Antibody Fv variants against a DUF3037 domain-containing protein

The target is a DUF3037 domain-containing protein from Actinomycetota.

Target sequence: MRDVYEYAVIRVVPRVERGELINAGVVLYCQPRDYLCARVELDETRLHALDAHADVDGVRHALGAYELSCTTDAGPLGGEPLGSRFRWLTAPRSTIVQTGPVHAGLTADPGAELERLVARLVRSL

Starting Fv: VH: QVQLVQSGAEVKKPGASVKVSCKASGYTFTRYFLHWVRQAPGQGLEWMGYINPADGYAKYNEKFRGKATMTSDTSASTAYMELSSLRSDDTAVYYCARFEFESGALAYWGQGTTVTVSS VL: DIVMTQSPSTLSASVGDRVTITCKASQDIENWLAWYQQKPGKAPKLLISDATSLQSGVPSRFSGSGSGTEFTLTISSLQPDDFATYFCQQAWTFRATFGQGTKLEIK

All structures and outcomes here are computed predictions, untested by experiment.

Round 1 makes H:Y50H/H:N52D (H: and L: mark the binder's heavy and light chains, each numbered sequentially; target residues have no prefix). H:Y50 hydrogen-bonds to E80 and S84, while H:N52 only grazes G83, S84 and R87. With this pair, the binder is predicted to grip the target far worse than the start. No reliable pose emerges. Losing the tyrosine's hydrogen bonds may contribute, but the two effects cannot be separated.

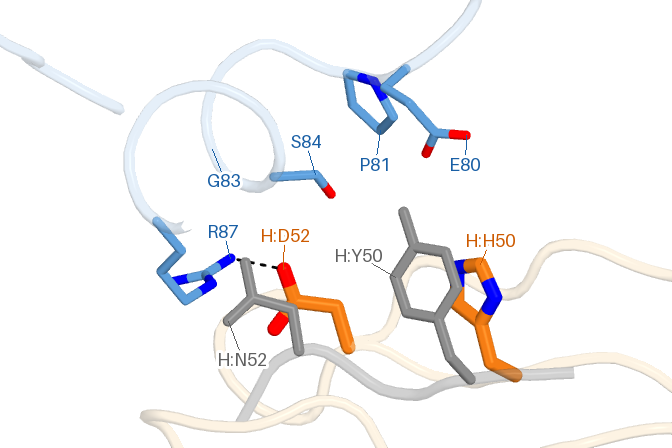
H:Y50H/H:N52D near E80, P81, G83, S84 and R87, with old side chains gray, new ones orange and target residues blue. Each close-up shows one of several predicted models, with close polar atoms joined by dashes; a bond that most other predictions lack is treated as absent in the text.

Round 2 tries H:R31W/H:Y32H in CDR-H1. H:R31 rests against V102, close to the like charge of R87, and H:Y32 brushes P92. With these mutations, predicted binding weakens. The binder's placement is uncertain, so contacts cannot explain the loss.

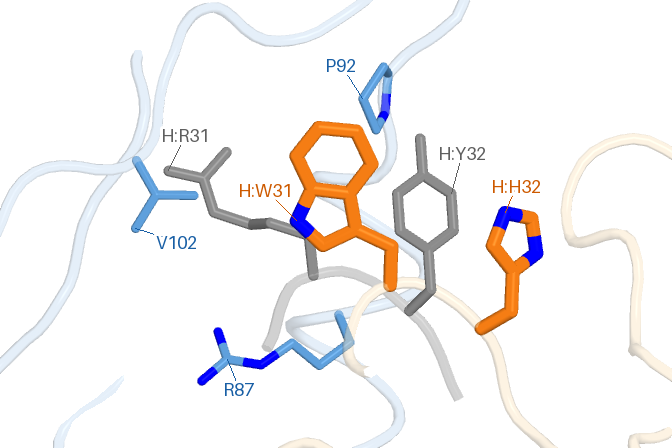
H:R31W/H:Y32H beside target R87, P92 and V102.

Round 3 makes H:Y57N, replacing a CDR-H2 ring that lies against P81. The sequence containing it is expected to bind far more loosely. There is no dependable pose, but aromatic rings stack well on proline, and a small amide probably cannot supply that surface.

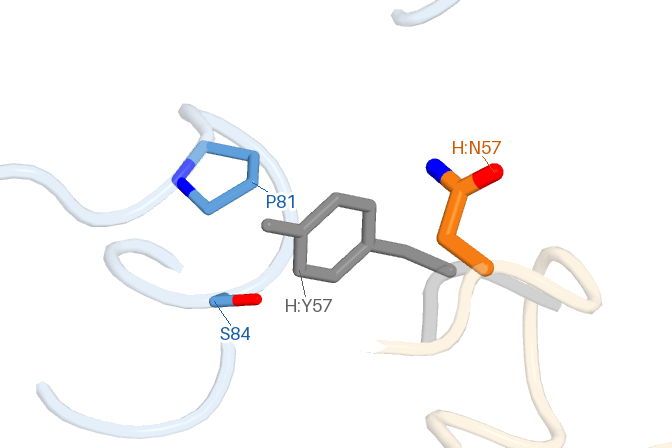
H:Y57N beside target P81 and S84.

Round 4 changes the same partner of P81 with H:Y57W. The predicted binding verdict is much worse, again with no settled pose. Since both a smaller residue and a larger aromatic lose, the site seems to depend on tyrosine's particular shape or hydroxyl.

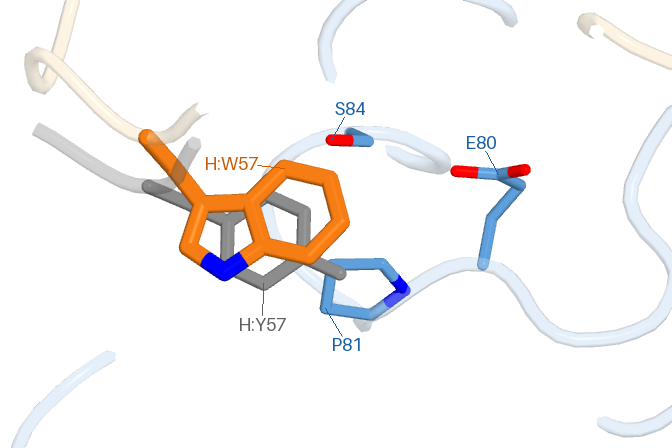
H:Y57W beside target E80, P81 and S84.

Round 5 tries H:Y32K/H:F101R. H:Y32 has little contact with P92, whereas H:F101 in CDR-H3 presses against R87, W88 and A91. With both changes, the modelled grip is far worse. The pose is unresolved; plausibly, giving up an aromatic contact and adding positive charge near R87 and R93 are both costly.

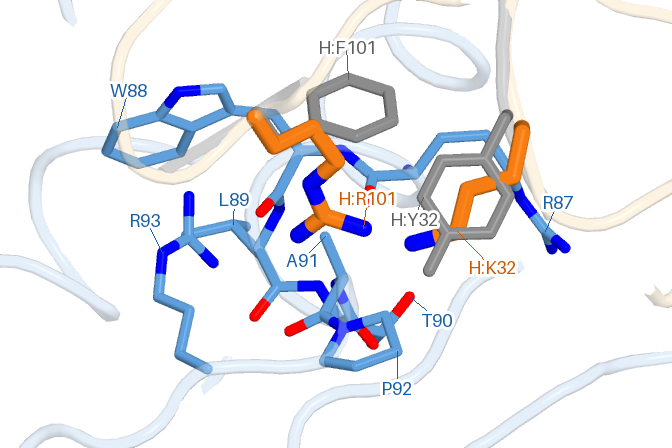
H:Y32K/H:F101R laid onto the incumbent's pose, with target residues R87 through R93.

Round 6 makes H:D55T, at a CDR-H2 residue that skims Y29, Q31 and G83. With this mutation, computed binding weakens sharply. No trustworthy contacts are available, but so large a loss from so light a touch suggests that the negative charge, or the aspartate's influence on loop shape, matters.

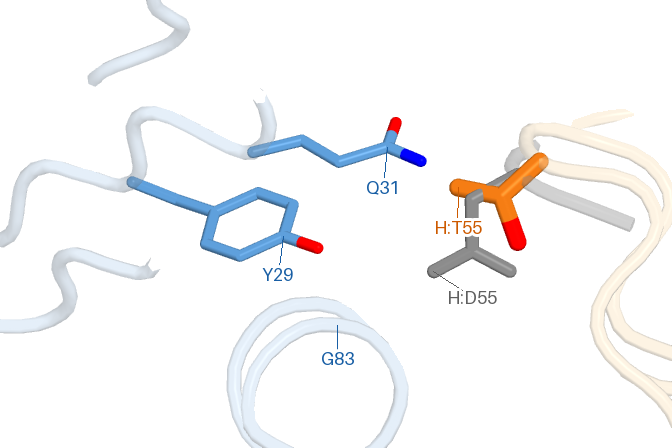
H:D55T laid onto the incumbent's pose, near target Y29, Q31 and G83.

Round 7 tries H:T30Q/H:N52Q. Both original residues lightly touch R87, and H:N52 also borders G83 and S84. The sequence containing the two glutamines is predicted to bind far more loosely. Longer side chains may fit poorly against this helix, though without a firm pose that is conjecture.

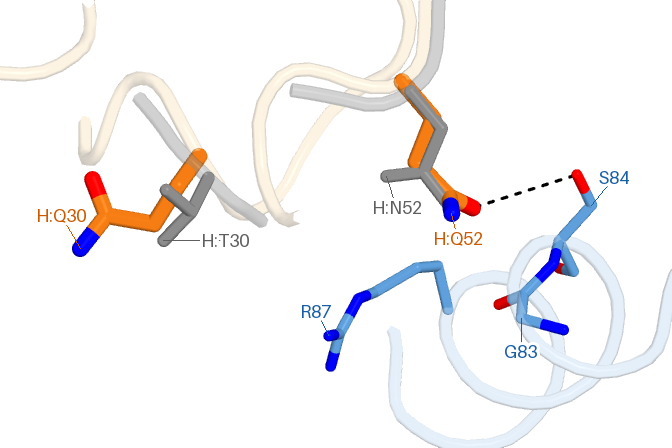
H:T30Q/H:N52Q beside target G83, S84 and R87.

Round 8 makes H:R31D/L:W92Y. H:R31 contacts V102 near R87, and L:W92 grazes G75 and P76. The computed verdict on binding is much worse. The complex has no convincing arrangement, leaving the cause open. The start remains the incumbent.

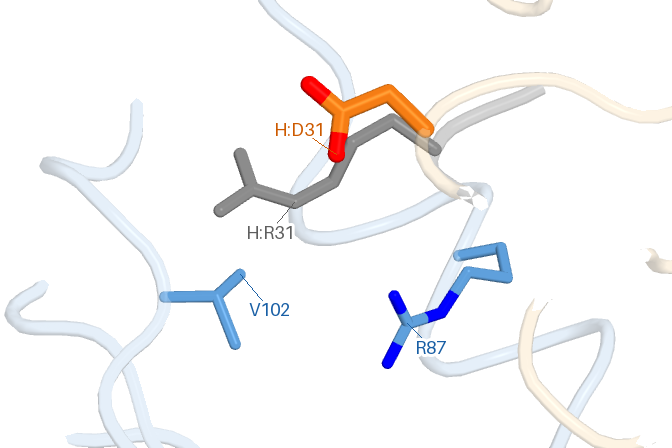
H:R31D laid onto the incumbent's pose, near target R87 and V102.

Round 9 tries H:N52D/L:T93K. H:N52 sits at the fringe of G83, S84 and R87, and L:T93 in CDR-L3 just reaches P76. With this pair, the binder is predicted to grip far better, and it becomes the incumbent. H:D52 forms a salt bridge with R87, as does the unchanged H:D55, while L:K93 makes a backbone-to-backbone hydrogen bond with P76. H:Y50 stops leaning on E80.

Aspartate adds charge with almost no change in size, which probably suits the arginine on this helix. Neither mutation is tested alone, however. H:N52D also appears in round 1, so the accompanying change evidently matters.

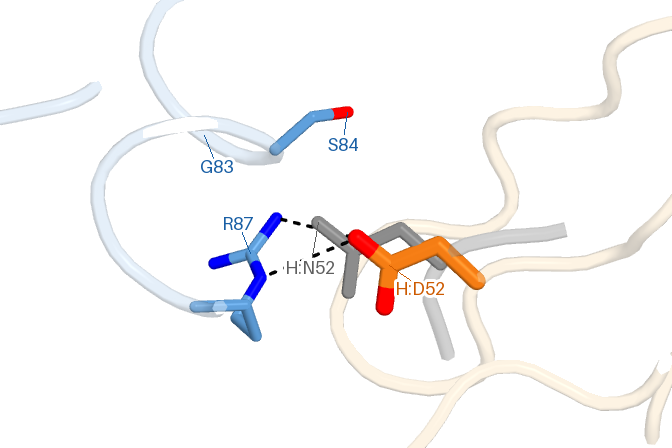
H:N52D beside target G83, S84 and R87.

Round 10 adds H:Y32F/H:F101W to the new incumbent. H:Y32 still brushes P92, and H:F101 lies against R87, W88 and A91. With these mutations, modelled binding weakens greatly, and no clear pose remains. Together with round 5, this suggests a patch fitted to phenylalanine, although both rounds also alter H:Y32.

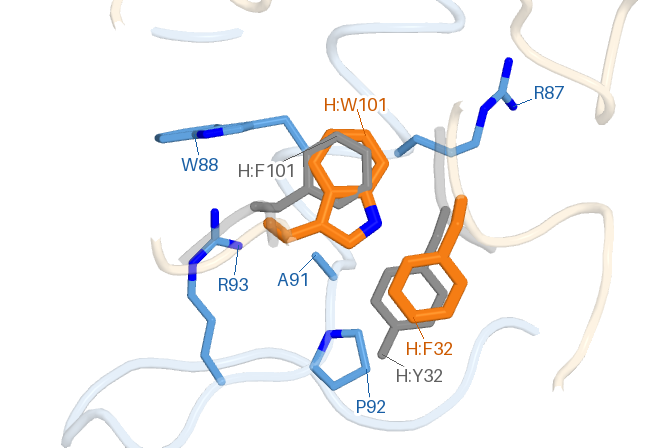
H:Y32F/H:F101W beside target R87, W88, A91, P92 and R93.

Round 11 makes H:T30D/H:F33W. H:T30 is marginally in touch with R87, and H:F33 rests on S84. The sequence containing both is expected to bind far more loosely. Its contacts cannot be read reliably. Tryptophan may be too bulky against the helix, but the aspartate could also be responsible.

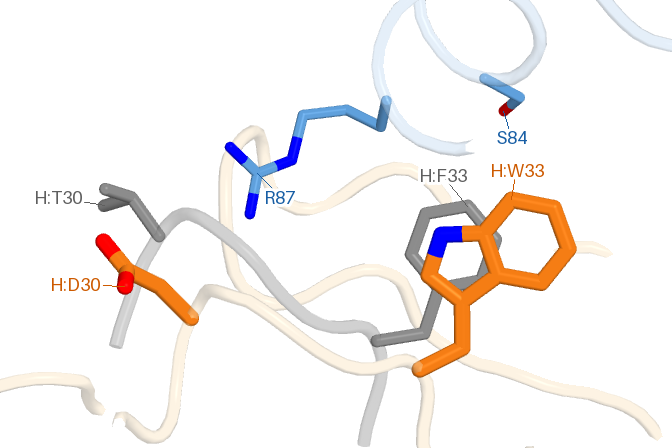
H:T30D/H:F33W beside target S84 and R87.

Round 12 tries L:K93R, where the lysine holds P76 through its backbone alone. The predicted binding verdict is an improvement, and the mutation is carried forward. L:R93 keeps that bond, hydrogen-bonds to the backbone of G75 and G78, and lies along P76 and G78. L:W32 also settles against P76. Arginine's flat group of hydrogen-bond donors likely suits the accessible carbonyls of this glycine-rich loop better than lysine's amine, despite their equal charge.

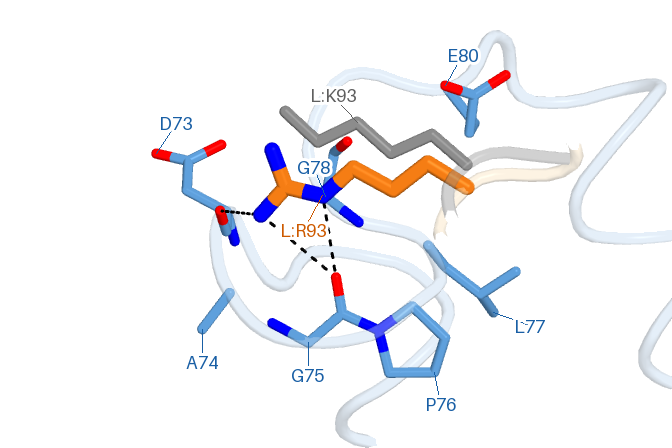
L:K93R beside target D73 through G78 and E80.

Round 13 makes H:A54Y/H:E102Q. H:A54 sits against R87, and H:E102 against the target's R93. With this pair, the computed grip is far worse. H:Y54 hydrogen-bonds to E6 and contacts Y29, Q31 and R87, but H:Q102 only skims A91, P92 and R93. The H:D55 salt bridge to R87 disappears, as does the H:F101 contact with A91. The tyrosine's new contacts apparently do not repay the weaker charge pairing, though either mutation could drive the loss.

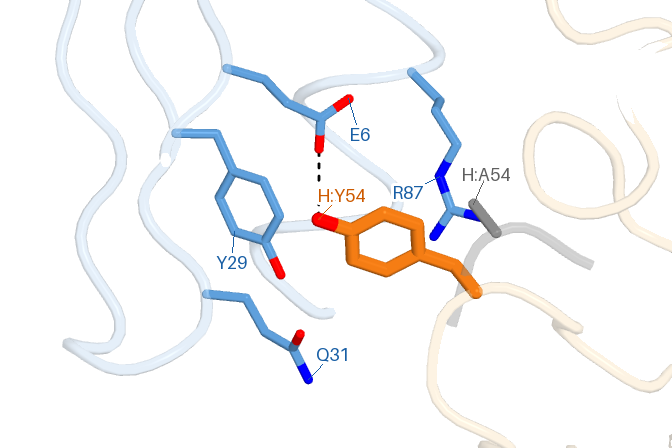
H:A54Y beside target E6, Y29, Q31 and R87.

Round 14 tries H:D52S/L:R93Y. H:D52 pairs with R87, and L:R93 bonds to the backbone of G75, P76 and G78. With these mutations, predicted binding weakens. Both replacements keep only faint contact, and L:W32 and L:W92 lose their packing against W88 and P76, respectively. H:Y50 regains hydrogen bonds to E80 and S84, and H:R31 meets P92, but these seem too little to replace the salt bridge and loop bonds.

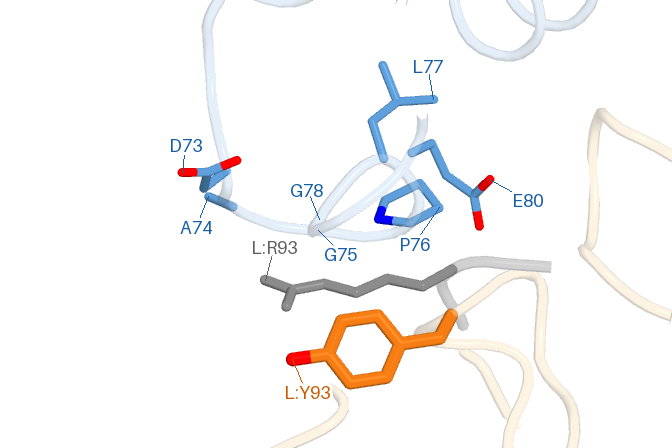
L:R93Y beside target D73 through G78 and E80.

Round 15 makes H:D55E/H:G104N. H:D55 forms a salt bridge with R87, while H:G104 has no consistent target contact. The sequence containing both is predicted to bind more tightly and becomes the incumbent. H:E55 keeps the bridge, hydrogen-bonds to Y29 and rests against Q31, and H:N104 hydrogen-bonds to W88. Backbone hydrogen bonds now link H:T30 with R87, and H:F101 with W88 and R93. Packing is lost between H:A54 and R87, H:F101 and A91, and H:E102 and R93.

Glutamate probably helps by extending its reach while keeping the charge that threonine removes in round 6, and asparagine offers a polar group that glycine lacks. Their separate shares are unknown.

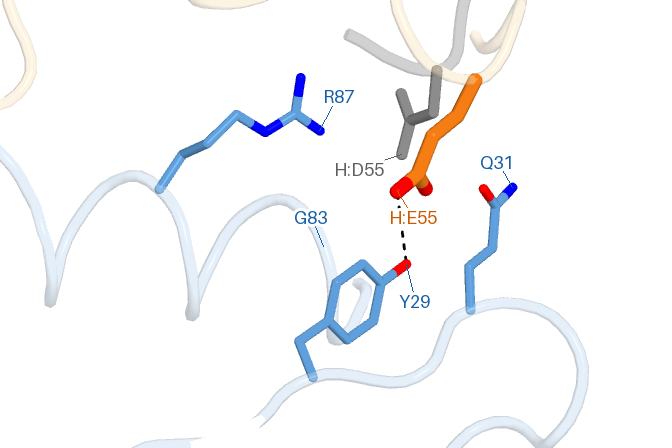
H:D55E beside target Y29, Q31, G83 and R87.

The best design overall is the round 15 variant, which carries H:N52D/H:D55E/H:G104N/L:T93R and is predicted to bind far better than the start.

Final Fv: VH: QVQLVQSGAEVKKPGASVKVSCKASGYTFTRYFLHWVRQAPGQGLEWMGYIDPAEGYAKYNEKFRGKATMTSDTSASTAYMELSSLRSDDTAVYYCARFEFESNALAYWGQGTTVTVSS VL: DIVMTQSPSTLSASVGDRVTITCKASQDIENWLAWYQQKPGKAPKLLISDATSLQSGVPSRFSGSGSGTEFTLTISSLQPDDFATYFCQQAWRFRATFGQGTKLEIK

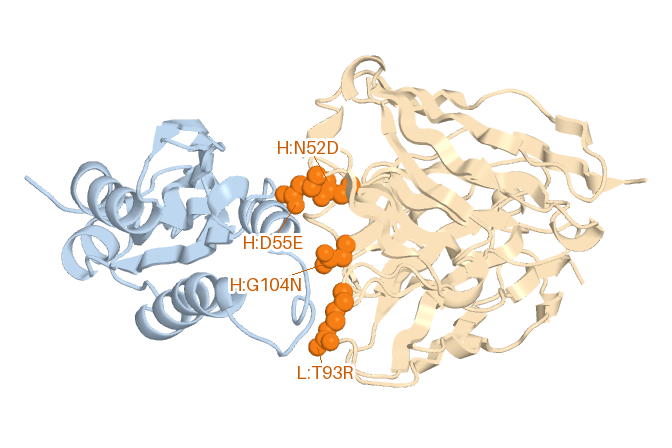
The final complex, with the target pale blue, the binder pale orange and side chains that differ from the start as orange spheres.

The predictions favor a binder that meets R87 with acidic side chains, here H:D52 and H:E55, and holds the backbone of the G75 to G78 loop with L:R93, the only gain isolated by a single mutation. They also favor aromatic packing: H:Y57 on P81, H:F33 on S84, H:F101 on R87 and W88, and L:W32, L:W92 and L:F94 across the loop and neighboring helix. H:N104 adds a polar partner for W88, while H:K59 and H:R31 form salt bridges with E80 and E6, respectively.

They disfavor replacing H:Y57 or losing the acid at H:55. On the less certain evidence of paired mutations, they also argue against larger rings at H:33, H:54 and H:101, added positive charge at H:32 and H:101, and replacing H:R31. What this target appears to reward is keeping the existing aromatics and fitting charged and hydrogen-bonding side chains around them.